The target is polynucleotide kinase, possibly a single domain of it: MLLVEISNTPVIFLDIDGVLNSSISHHHAPDSEKLFFGGDWVYKPLLQAFQNFLKPSPIMIVGVSSWFSVRNEMENVQIMTGLGLIDRFLGTTDFTGGGLSRGNSVLRFVEKI

The starting binder is an antibody Fv: VH: EVKLLESGPGLVAPSESLSITCTISGFPLRFFGISWIRQPPGKGLEWLGVIWTDGSTDFNSLFKSRLSITRDNSKSQVFLEMDSLQTDDTAMYYCAKLGVAGIIGYWGQGTSVTVSS VL: EIVMTQSPKFMSTSIGDRVNITCKATQNVNDKVTWYQQKPGQSPQALIFLAQVPDTGVPARFTGSGSGTDFTLTINNVKSEDLADYFCLQHNSRPYTFGSGTKLEIK

The two are predicted to dock like this:
Amino acid sequence: MLLVEISNTPVIFLDIDGVLNSSISHHHAPDSEKLFFGGDWVYKPLLQAFQNFLKPSPIMIVGVSSWFSVRNEMENVQIMTGLGLIDRFLGTTDFTGGGLSRGNSVLRFVEKI
Amino acid sequence: EVKLLESGPGLVAPSESLSITCTISGFPLRFFGISWIRQPPGKGLEWLGVIWTDGSTDFNSLFKSRLSITRDNSKSQVFLEMDSLQTDDTAMYYCAKLGVAGIIGYWGQGTSVTVSS
Amino acid sequence: EIVMTQSPKFMSTSIGDRVNITCKATQNVNDKVTWYQQKPGQSPQALIFLAQVPDTGVPARFTGSGSGTDFTLTINNVKSEDLADYFCLQHNSRPYTFGSGTKLEIK
């Protein structure tokens, strides 16, 4: 998760995995505490904590996770709406995975805005 | 919390101009488009136009000759101006946040404008 | 300009009923339809994005379906708080255009 200030506005470049889920810490969590998006999932207590962290702030969100690159626009709107984060969502980078490509995709997004 | 608040003159004489200010809070205006919509009493909704993040505008052709939309991101404000008002321009006027995928997801509470002599 | 023909204009229903409201576009609008609820004295509030995605916090009894030219909002198990006007909006092509609205009344 990367926090960048763009024109005096803090922007989080959000990777979902390892931020809104943690298989090691929560492997016994019941399904009732998980929010599923096909084979992918988030842990509701982590999501709530993240939402509470965001609440007092103007922080905006750009998706940089492979969750977004494998899905179309409607599916990404469904994810961000289901997470209660759609109001802060600015879109996704062109990140498709792999090594240094994440950092470059963030830089390309910043240059466009 | 996302909020949009319209502030207008309330009453306008025929042939005069209308100015309405949309003041936003809970999100940084610079990253979002803003649409204007109106609703005449007891009638449906009419889309007036949009101002995009780069300051460019698109207007409904029915109103294009009379409309101007501008934005001041530093004040978190968007401005609607409409010229040559007539009685059938009486309506509730709304500003609304235009988000990802072109979705209009949040509306202001509206401001009532009556055109009467 | 794309015309959104919404029906019915008026509907009177009972608590627990199922209600269907339709919008038909004169041209393909893909999935770019949003449904709104406007309660008396209030501004419109979003219900369903992109024809079928419920907004955060919208009760599960509200569902959206359709693509292309034919769209349906379904309200299952109508409740007294569902008394409102309902509108569709196409945002595929400018000018954006609304359906004429449906007034839902609860017996």
């Amino acid at each position: 998760m990367l926090l960048v200030e763009i024109s005096n506005t803090p922007v989080i470049f959000l990777d979902i995995d390892g931020v809104l889920n943690s298989s090691i810490s929560h492997h016994h969590a019941p399904d009732s505490e998980k929010l599923f998006f096909g084979g992918d999932w988030v842990y509701k207590p982590l999501l709530q904590a993240f939402q509470n962290f965001l609440k007092p702030s103007p922080i905006m969100i750009v998706g940089v996770s492979s969750w977004f690159s494998v899905r179309n626009e409607m599916e990404n709107v469904q994810i961000m709406t289901g997470l209660g984060l759609i109001d802060r969502f600015l879109g996704t980078t062109d990140f498709t995975g792999g090594g240094l490509s994440r950092g470059n995709s963030v830089l390309r997004f910043v240059e466009k805005i | 919390e996302v909020k949009l608040l319209e502030s207008g003159p309330g009453l306008v004489a025929p042939s005069e101009s209308l100015s309405i200010t949309c003041t936003i809070s809970g999100f940084p205006l610079r990253f979002f488009g803003i649409s204007w919509i109106r609703q005449p009493p007891g009638k449906g909704l009419e889309w007036l136009g949009v101002i995009w993040t780069d300051g460019s505008t698109d207007f409904n052709s029915l109103f294009k000759s009379r409309l101007s939309i501008t934005r001041d991101n530093s004040k978190s404000q968007v401005f609607l101006e409409m010229d040559s008002l007539q009685t059938d321009d009486t309506a509730m006027y709304y500003c609304a946040k235009l988000g990802v995928a072109g979705i209009i997801g949040y509306w202001g509470q509206g401001t009532s404008v009556t055109v009467s002599s | 300009e794309i015309v959104m023909t919404q029906s019915p204009k008026f509907m009177s229903t009972s608590i627990g009923d199922r209600v269907n409201i339709t919008c038909k576009a004169t041209q393909n609008v893909n999935d770019k339809v949003t449904w709104y609820q406007q309660k008396p004295g209030q501004s419109p509030q979003a219900l369903i994005f992109l024809a079928q995605v419920p907004d955060t916090g919208v009760p599960a009894r509200f569902t959206g379906s359709g693509s292309g030219t034919d769209f349906t909002l379904t309200i299952n198990n109508v409740k007294s708080e569902d008394l409102a006007d309902y509108f569709c909006l196409q945002h595929n092509s400018r000018p954006y255009t609304f359906g004429s609205g449906t007034k839902l009344e609860i017996k």

The site spans helix residues Glu73, Met74, Val77, Gln78, Thr81 and Asp87, strand residues Ile6, Thr9 and Met60, and loop residues including Ser7, Phe89 and Leu90. Antibody residues are labelled heavy or light and numbered sequentially along each chain.

Every structure and binding outcome here is computed, not measured. Each step tests one swap against the current lead, initially the starting binder, and only improvements carry forward.

## Step 1: Heavy 103

Problem: Heavy Ile103, in CDR-H3, packs against target Val77. Does Ile103→Val compromise predicted recognition?

Solution: Yes, it does. Valine makes no steady contact, probably because it is one carbon too short.

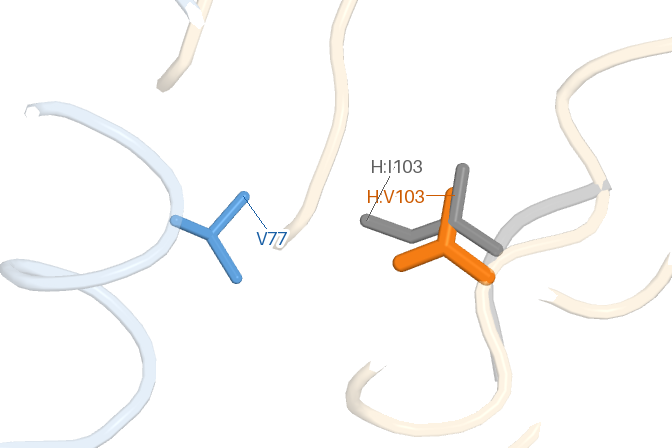
Heavy Ile103→Val near target Val77, with the old side chain gray, the new orange and the target blue. Each close-up shows one of several predicted models, with close polar atoms joined by dashes; the text follows the consensus of the predictions, so the two can differ.

## Step 2: Heavy 27

Problem: Heavy Phe27 has no steady target contact. Determine whether Phe27→Tyr retains, exceeds or falls short of the current lead's predicted binding.

Solution: It falls far short, and cannot be docked with confidence. Contacts offer no explanation, though the added hydroxyl might disturb CDR-H1.

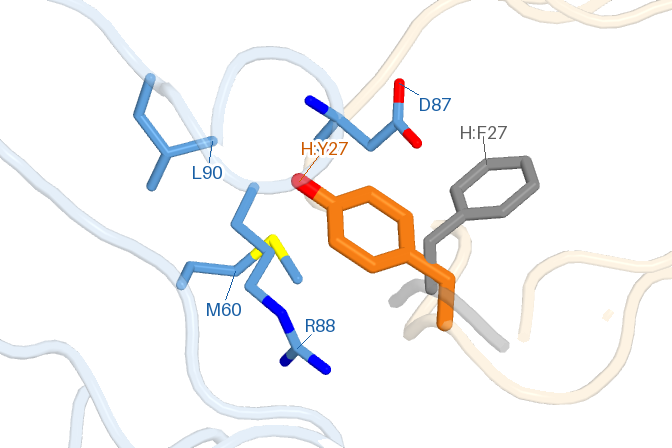
Heavy Phe27→Tyr, overlaid on the earlier pose, near target Met60, Asp87 and Leu90.

## Step 3: Light 52

Problem: Light Gln52, in CDR-L2, rests on target Met74. Is binding predicted to be better with Gln52→Arg?

Solution: No, worse. Arginine still touches Met74, but the binder shifts. A longer, charged side chain may sit poorly against this nonpolar neighbor.

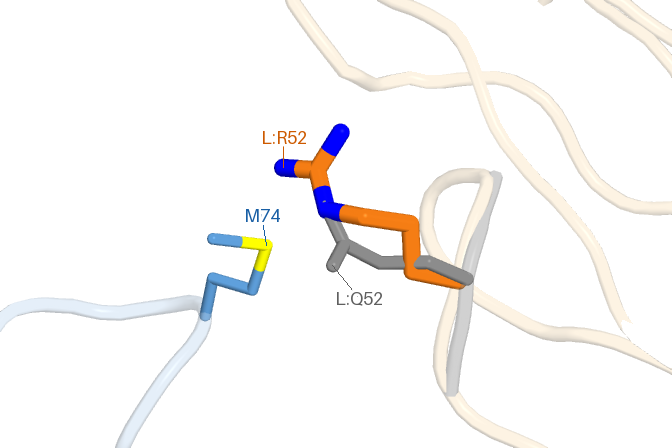
Light Gln52→Arg near target Met74.

## Step 4: Heavy 32

Problem: Heavy Phe32, in CDR-H1, lies against target Met60 and Leu90. Does Phe32→Tyr weaken or strengthen modelled binding?

Solution: It weakens it greatly, leaving no reliable placement. This greasy patch probably lacks room or a partner for a hydroxyl.

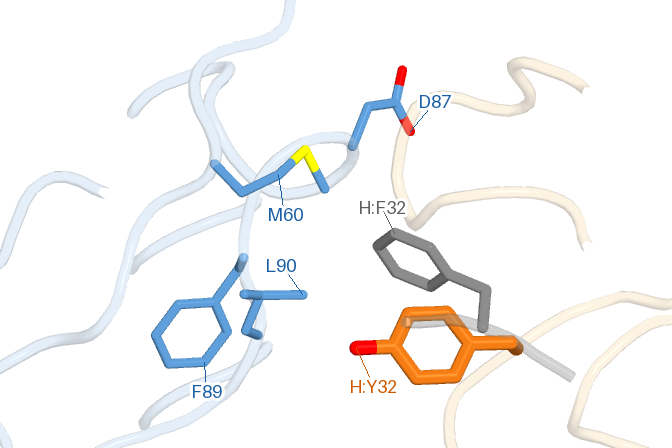
Heavy Phe32→Tyr near target Met60 and Leu90.

## Step 5: Heavy 31

Problem: Heavy Phe31, in CDR-H1, covers target Ile6, Thr9 and Leu90. Does Phe31→Leu compromise predicted recognition?

Solution: Yes. Leucine keeps Thr9 and Leu90 but loses Ile6, suggesting that the ring's reach matters. The loss comes even though heavy Arg30 gains a hydrogen bond to the target Ser7 backbone and light Phe49 meets target Val77.

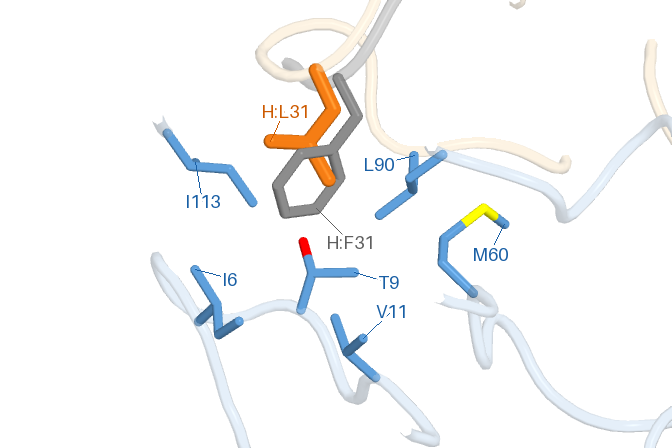
Heavy Phe31→Leu near target Ile6, Thr9 and Leu90.

## Step 6: Heavy 31

Problem: Heavy Phe31 again spans target Ile6, Thr9 and Leu90. Does Phe31→Lys retain, exceed or fall short of the current lead's computed binding?

Solution: It falls far short, with no trustworthy pose. Burying a charge here probably costs much more than shrinking the hydrophobic side chain.

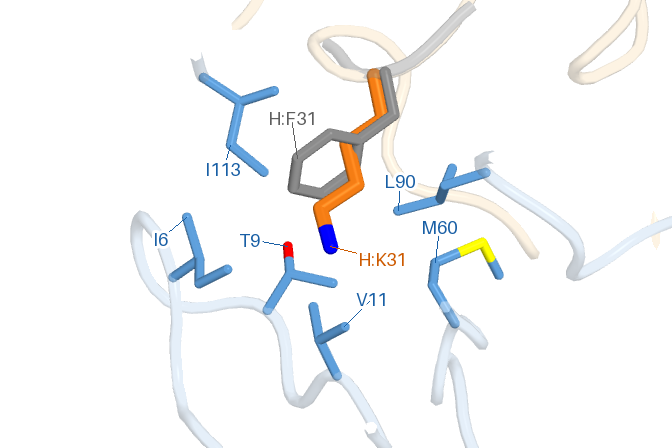
Heavy Phe31→Lys, overlaid on the earlier pose, near target Ile6, Thr9 and Leu90.

## Step 7: Light 31

Problem: Light Asp31, in CDR-L1, only grazes target Met74. Is binding predicted to be better with Asp31→Thr?

Solution: Yes, better, and this becomes the current lead. Threonine also just brushes Met74, while heavy Trp52 gains contact with target Ser101. Removing a negative charge near Met74 and acidic target Glu73 may help.

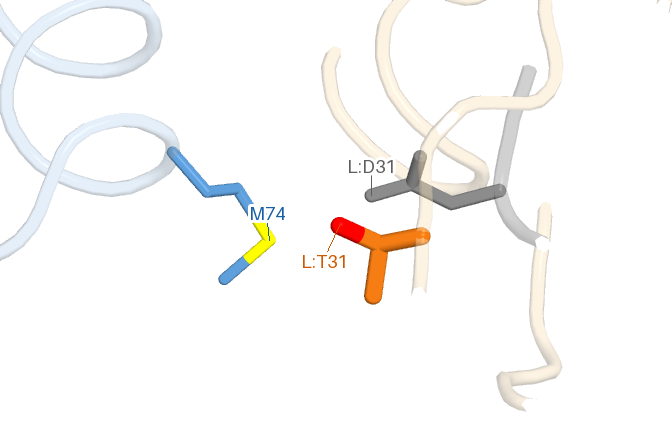
Light Asp31→Thr near target Met74.

## Step 8: Light 94

Problem: Light Arg94, in CDR-L3, makes no lasting target contact. Does Arg94→Lys weaken or strengthen predicted binding?

Solution: Neither; it's steady. Lysine keeps the charge and is equally unengaged, so the interface probably changes little.

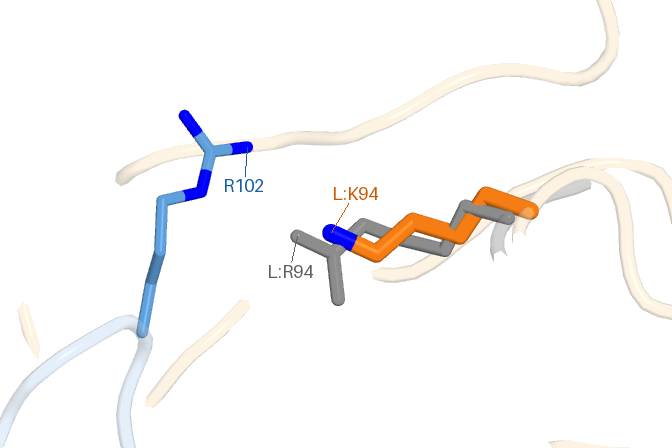
Light Arg94→Lys near target Arg102.

## Step 9: Heavy 32

Problem: In the current lead, heavy Phe32 touches target Leu100 as well as Met60 and Leu90. Does Phe32→Tyr compromise predicted recognition in this setting?

Solution: Yes, severely. The pose again becomes uncertain, supporting the idea that these nonpolar neighbors reject a hydroxyl.

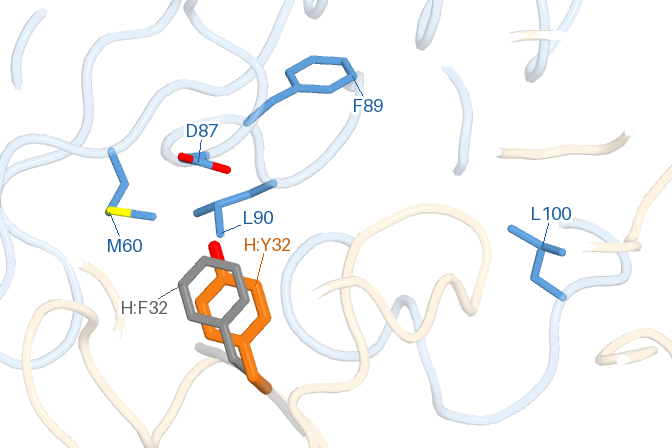
Heavy Phe32→Tyr near target Met60, Leu90 and Leu100.

## Step 10: Heavy 103

Problem: Heavy Ile103 sits against target Val77. Determine whether Ile103→Leu retains, exceeds or falls short of the current lead's modelled binding.

Solution: It falls short, although leucine keeps Val77 and adds target Ile86. Since valine also fares worse, isoleucine's combination of length and branching seems to matter.

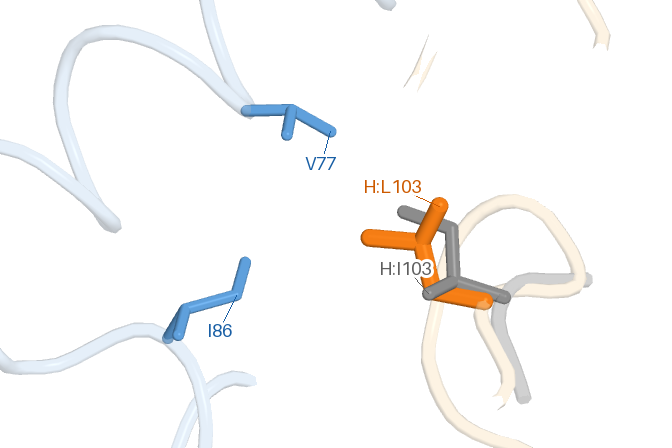
Heavy Ile103→Leu near target Val77 and Ile86.

## Step 11: Light 50

Problem: Light Leu50, in CDR-L2, contacts target Met74 and Val77. Is binding expected to be better with Leu50→Val?

Solution: No, about the same. Valine keeps both contacts, so a smaller hydrophobe apparently suffices. Elsewhere, heavy Val100 gains target Leu90 and heavy Trp52 loses target Ser101.

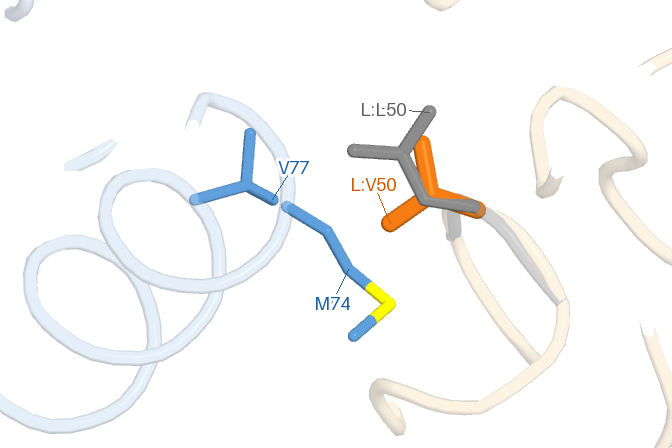
Light Leu50→Val near target Met74 and Val77.

## Step 12: Heavy 53

Problem: Heavy Thr53, in CDR-H2, leans on target Leu100. Does Thr53→Leu weaken or strengthen computed binding?

Solution: It weakens it. Leucine finds no steady contact, heavy Phe32 loses target Leu100, heavy Trp52 loses target Ser101, and heavy Thr57 loses its backbone hydrogen bond to target Arg102. The extra bulk may push this stretch of target away.

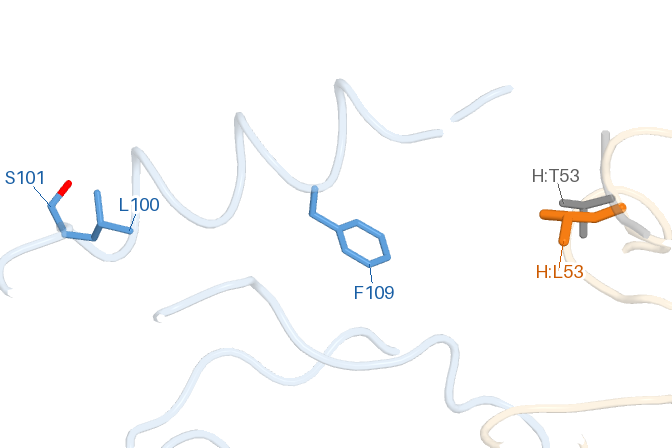
Heavy Thr53→Leu near target Leu100 and Ser101.

## Step 13: Heavy 32

Problem: Heavy Phe32 nestles among target Met60, Leu90 and Leu100. Does Phe32→Lys compromise predicted recognition?

Solution: Yes, severely, and no convincing pose emerges. Like tyrosine, lysine brings a polar tip to a patch that seems to need pure hydrocarbon.

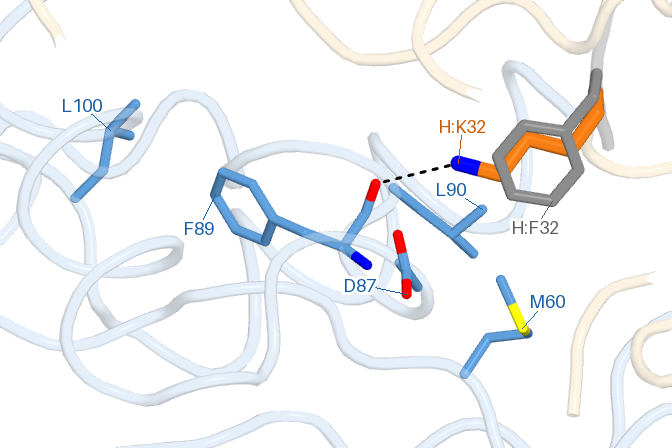
Heavy Phe32→Lys near target Met60, Leu90 and Leu100.

## Step 14: Heavy 99

Problem: Heavy Gly99, in CDR-H3, skims target Leu100. Does Gly99→Leu retain, exceed or fall short of the current lead's predicted binding?

Solution: It exceeds it and becomes the current lead, keeping light Thr31. Leucine lightly touches target Ile86 and Asp87, heavy Val100 gains target Leu90, and heavy Trp52 loses target Ser101. Those last two changes bring no benefit in step 11, so the gain may instead come from filling space or stiffening the loop.

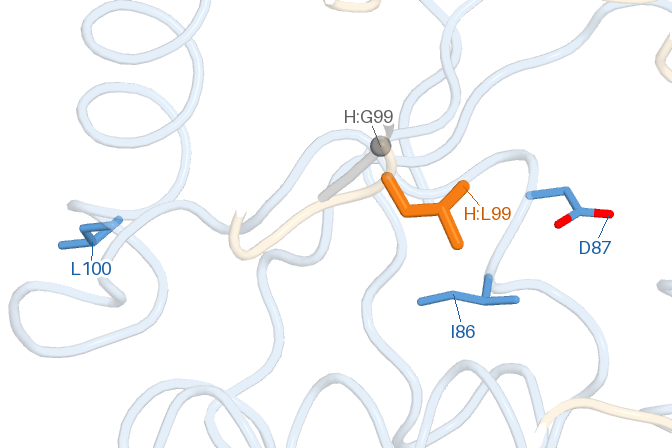
Heavy Gly99→Leu near target Ile86, Asp87 and Leu100.

## Step 15: Light 53

Problem: Light Val53, in CDR-L2, packs against target Gln78 and Thr81. Is binding predicted to be better with Val53→Phe?

Solution: No, worse. The ring keeps Gln78 and trades Thr81 for target Met74. Light Gln52 loses Met74 and light Phe49 loses target Val77, suggesting that the ring crowds its neighbors off the helix.

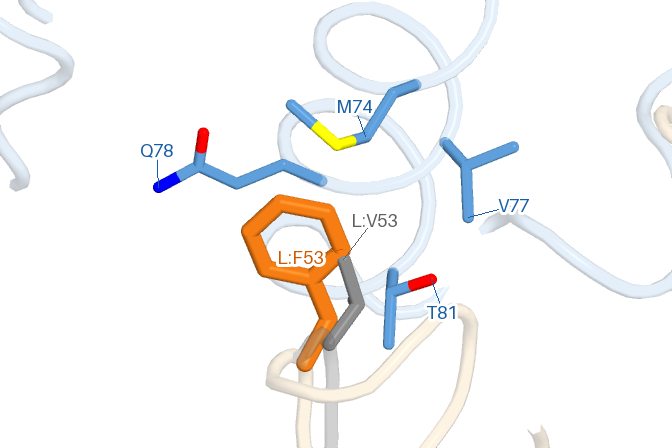
Light Val53→Phe near target Met74, Val77, Gln78 and Thr81.

## Step 16: Light 53

Problem: Light Val53 still rests on target Gln78 and Thr81. Does Val53→Ile weaken or strengthen modelled binding?

Solution: Neither; it's steady. Isoleucine keeps both and adds target Met74 and Val77, while light Thr56 reaches target Gly84. However, heavy Tyr106 loses its hydrogen bond and packing with target Asp87, and light Phe49 loses Val77. Gains and losses plausibly cancel.

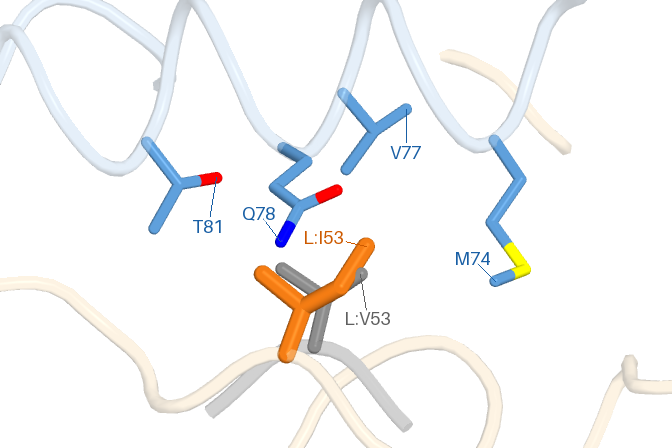
Light Val53→Ile near target Met74, Val77, Gln78 and Thr81.

## Step 17: Heavy 30

Problem: Heavy Arg30, in CDR-H1, lies against target Ser7. Does Arg30→Pro compromise predicted recognition?

Solution: No, it is essentially unaffected. Proline gives up Ser7 and only grazes target Phe109, so the Ser7 contact appears dispensable.

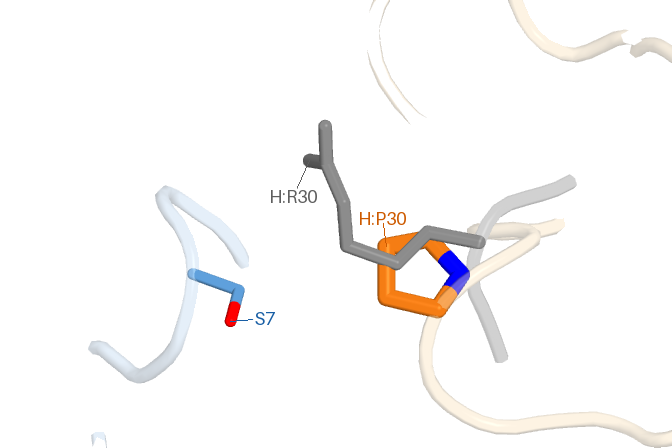
Heavy Arg30→Pro near target Ser7.

## Step 18: Heavy 28

Problem: Heavy Pro28, in CDR-H1, contacts target Thr9 and Met60. Determine whether Pro28→Leu retains, exceeds or falls short of the current lead's computed binding.

Solution: It falls short. Leucine keeps Thr9 but exchanges Met60 for target Pro58. Proline's compact ring may fit Met60 better while bracing the loop.

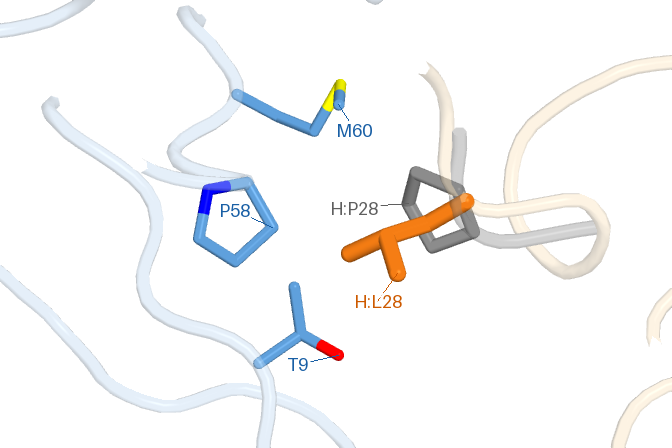
Heavy Pro28→Leu near target Thr9, Pro58 and Met60.

## The resulting design

The best design carries light Asp31→Thr and heavy Gly99→Leu: VH: EVKLLESGPGLVAPSESLSITCTISGFPLRFFGISWIRQPPGKGLEWLGVIWTDGSTDFNSLFKSRLSITRDNSKSQVFLEMDSLQTDDTAMYYCAKLLVAGIIGYWGQGTSVTVSS VL: EIVMTQSPKFMSTSIGDRVNITCKATQNVNTKVTWYQQKPGQSPQALIFLAQVPDTGVPARFTGSGSGTDFTLTINNVKSEDLADYFCLQHNSRPYTFGSGTKLEIK

It is predicted to bind far better than the starting binder, with moderate confidence in the modelled interface. In this model, light Thr31 packs against target Met74, and heavy Phe31 also reaches target Ile113.

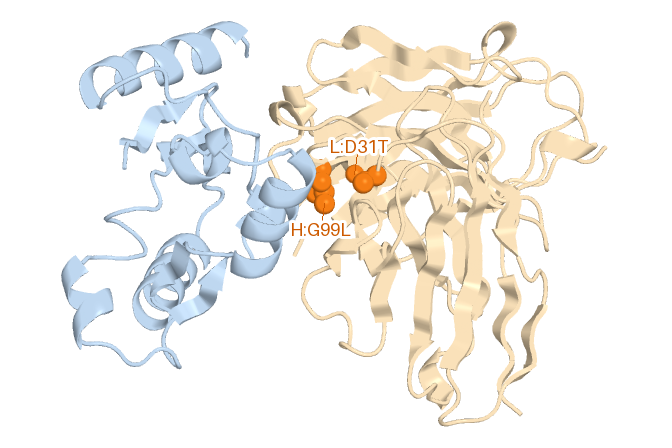
The whole final complex, with the target pale blue, the binder pale orange and the changed side chains as orange spheres.

## What this target wants

On the patch formed by target Ile6, Thr9, Met60 and Leu90, the predictions favor phenylalanines at heavy 31 and 32, flanked by proline at heavy 28. Avoid lysine at either phenylalanine, and tyrosine at heavy 32 or even at heavy 27, which makes no steady contact.

Along the helix from target Met74 to Thr81, they favor modest aliphatic side chains: isoleucine at heavy 103, leucine or valine at light 50, and valine or isoleucine at light 53. Avoid phenylalanine at light 53 and arginine at light 52. Toward the edges, they prefer threonine to aspartate at light 31, leucine to glycine at heavy 99, and threonine to leucine at heavy 53.

Polar contacts complete the modelled interface, though no swap tests them directly. Light Lys32 forms a salt bridge with target Glu73, heavy Lys97 and Tyr106 hydrogen-bond to target Asp87, and light Thr56 to the target Thr81 backbone. Overall, the predictions favor closely fitted nonpolar side chains over simply adding bulk or contacts.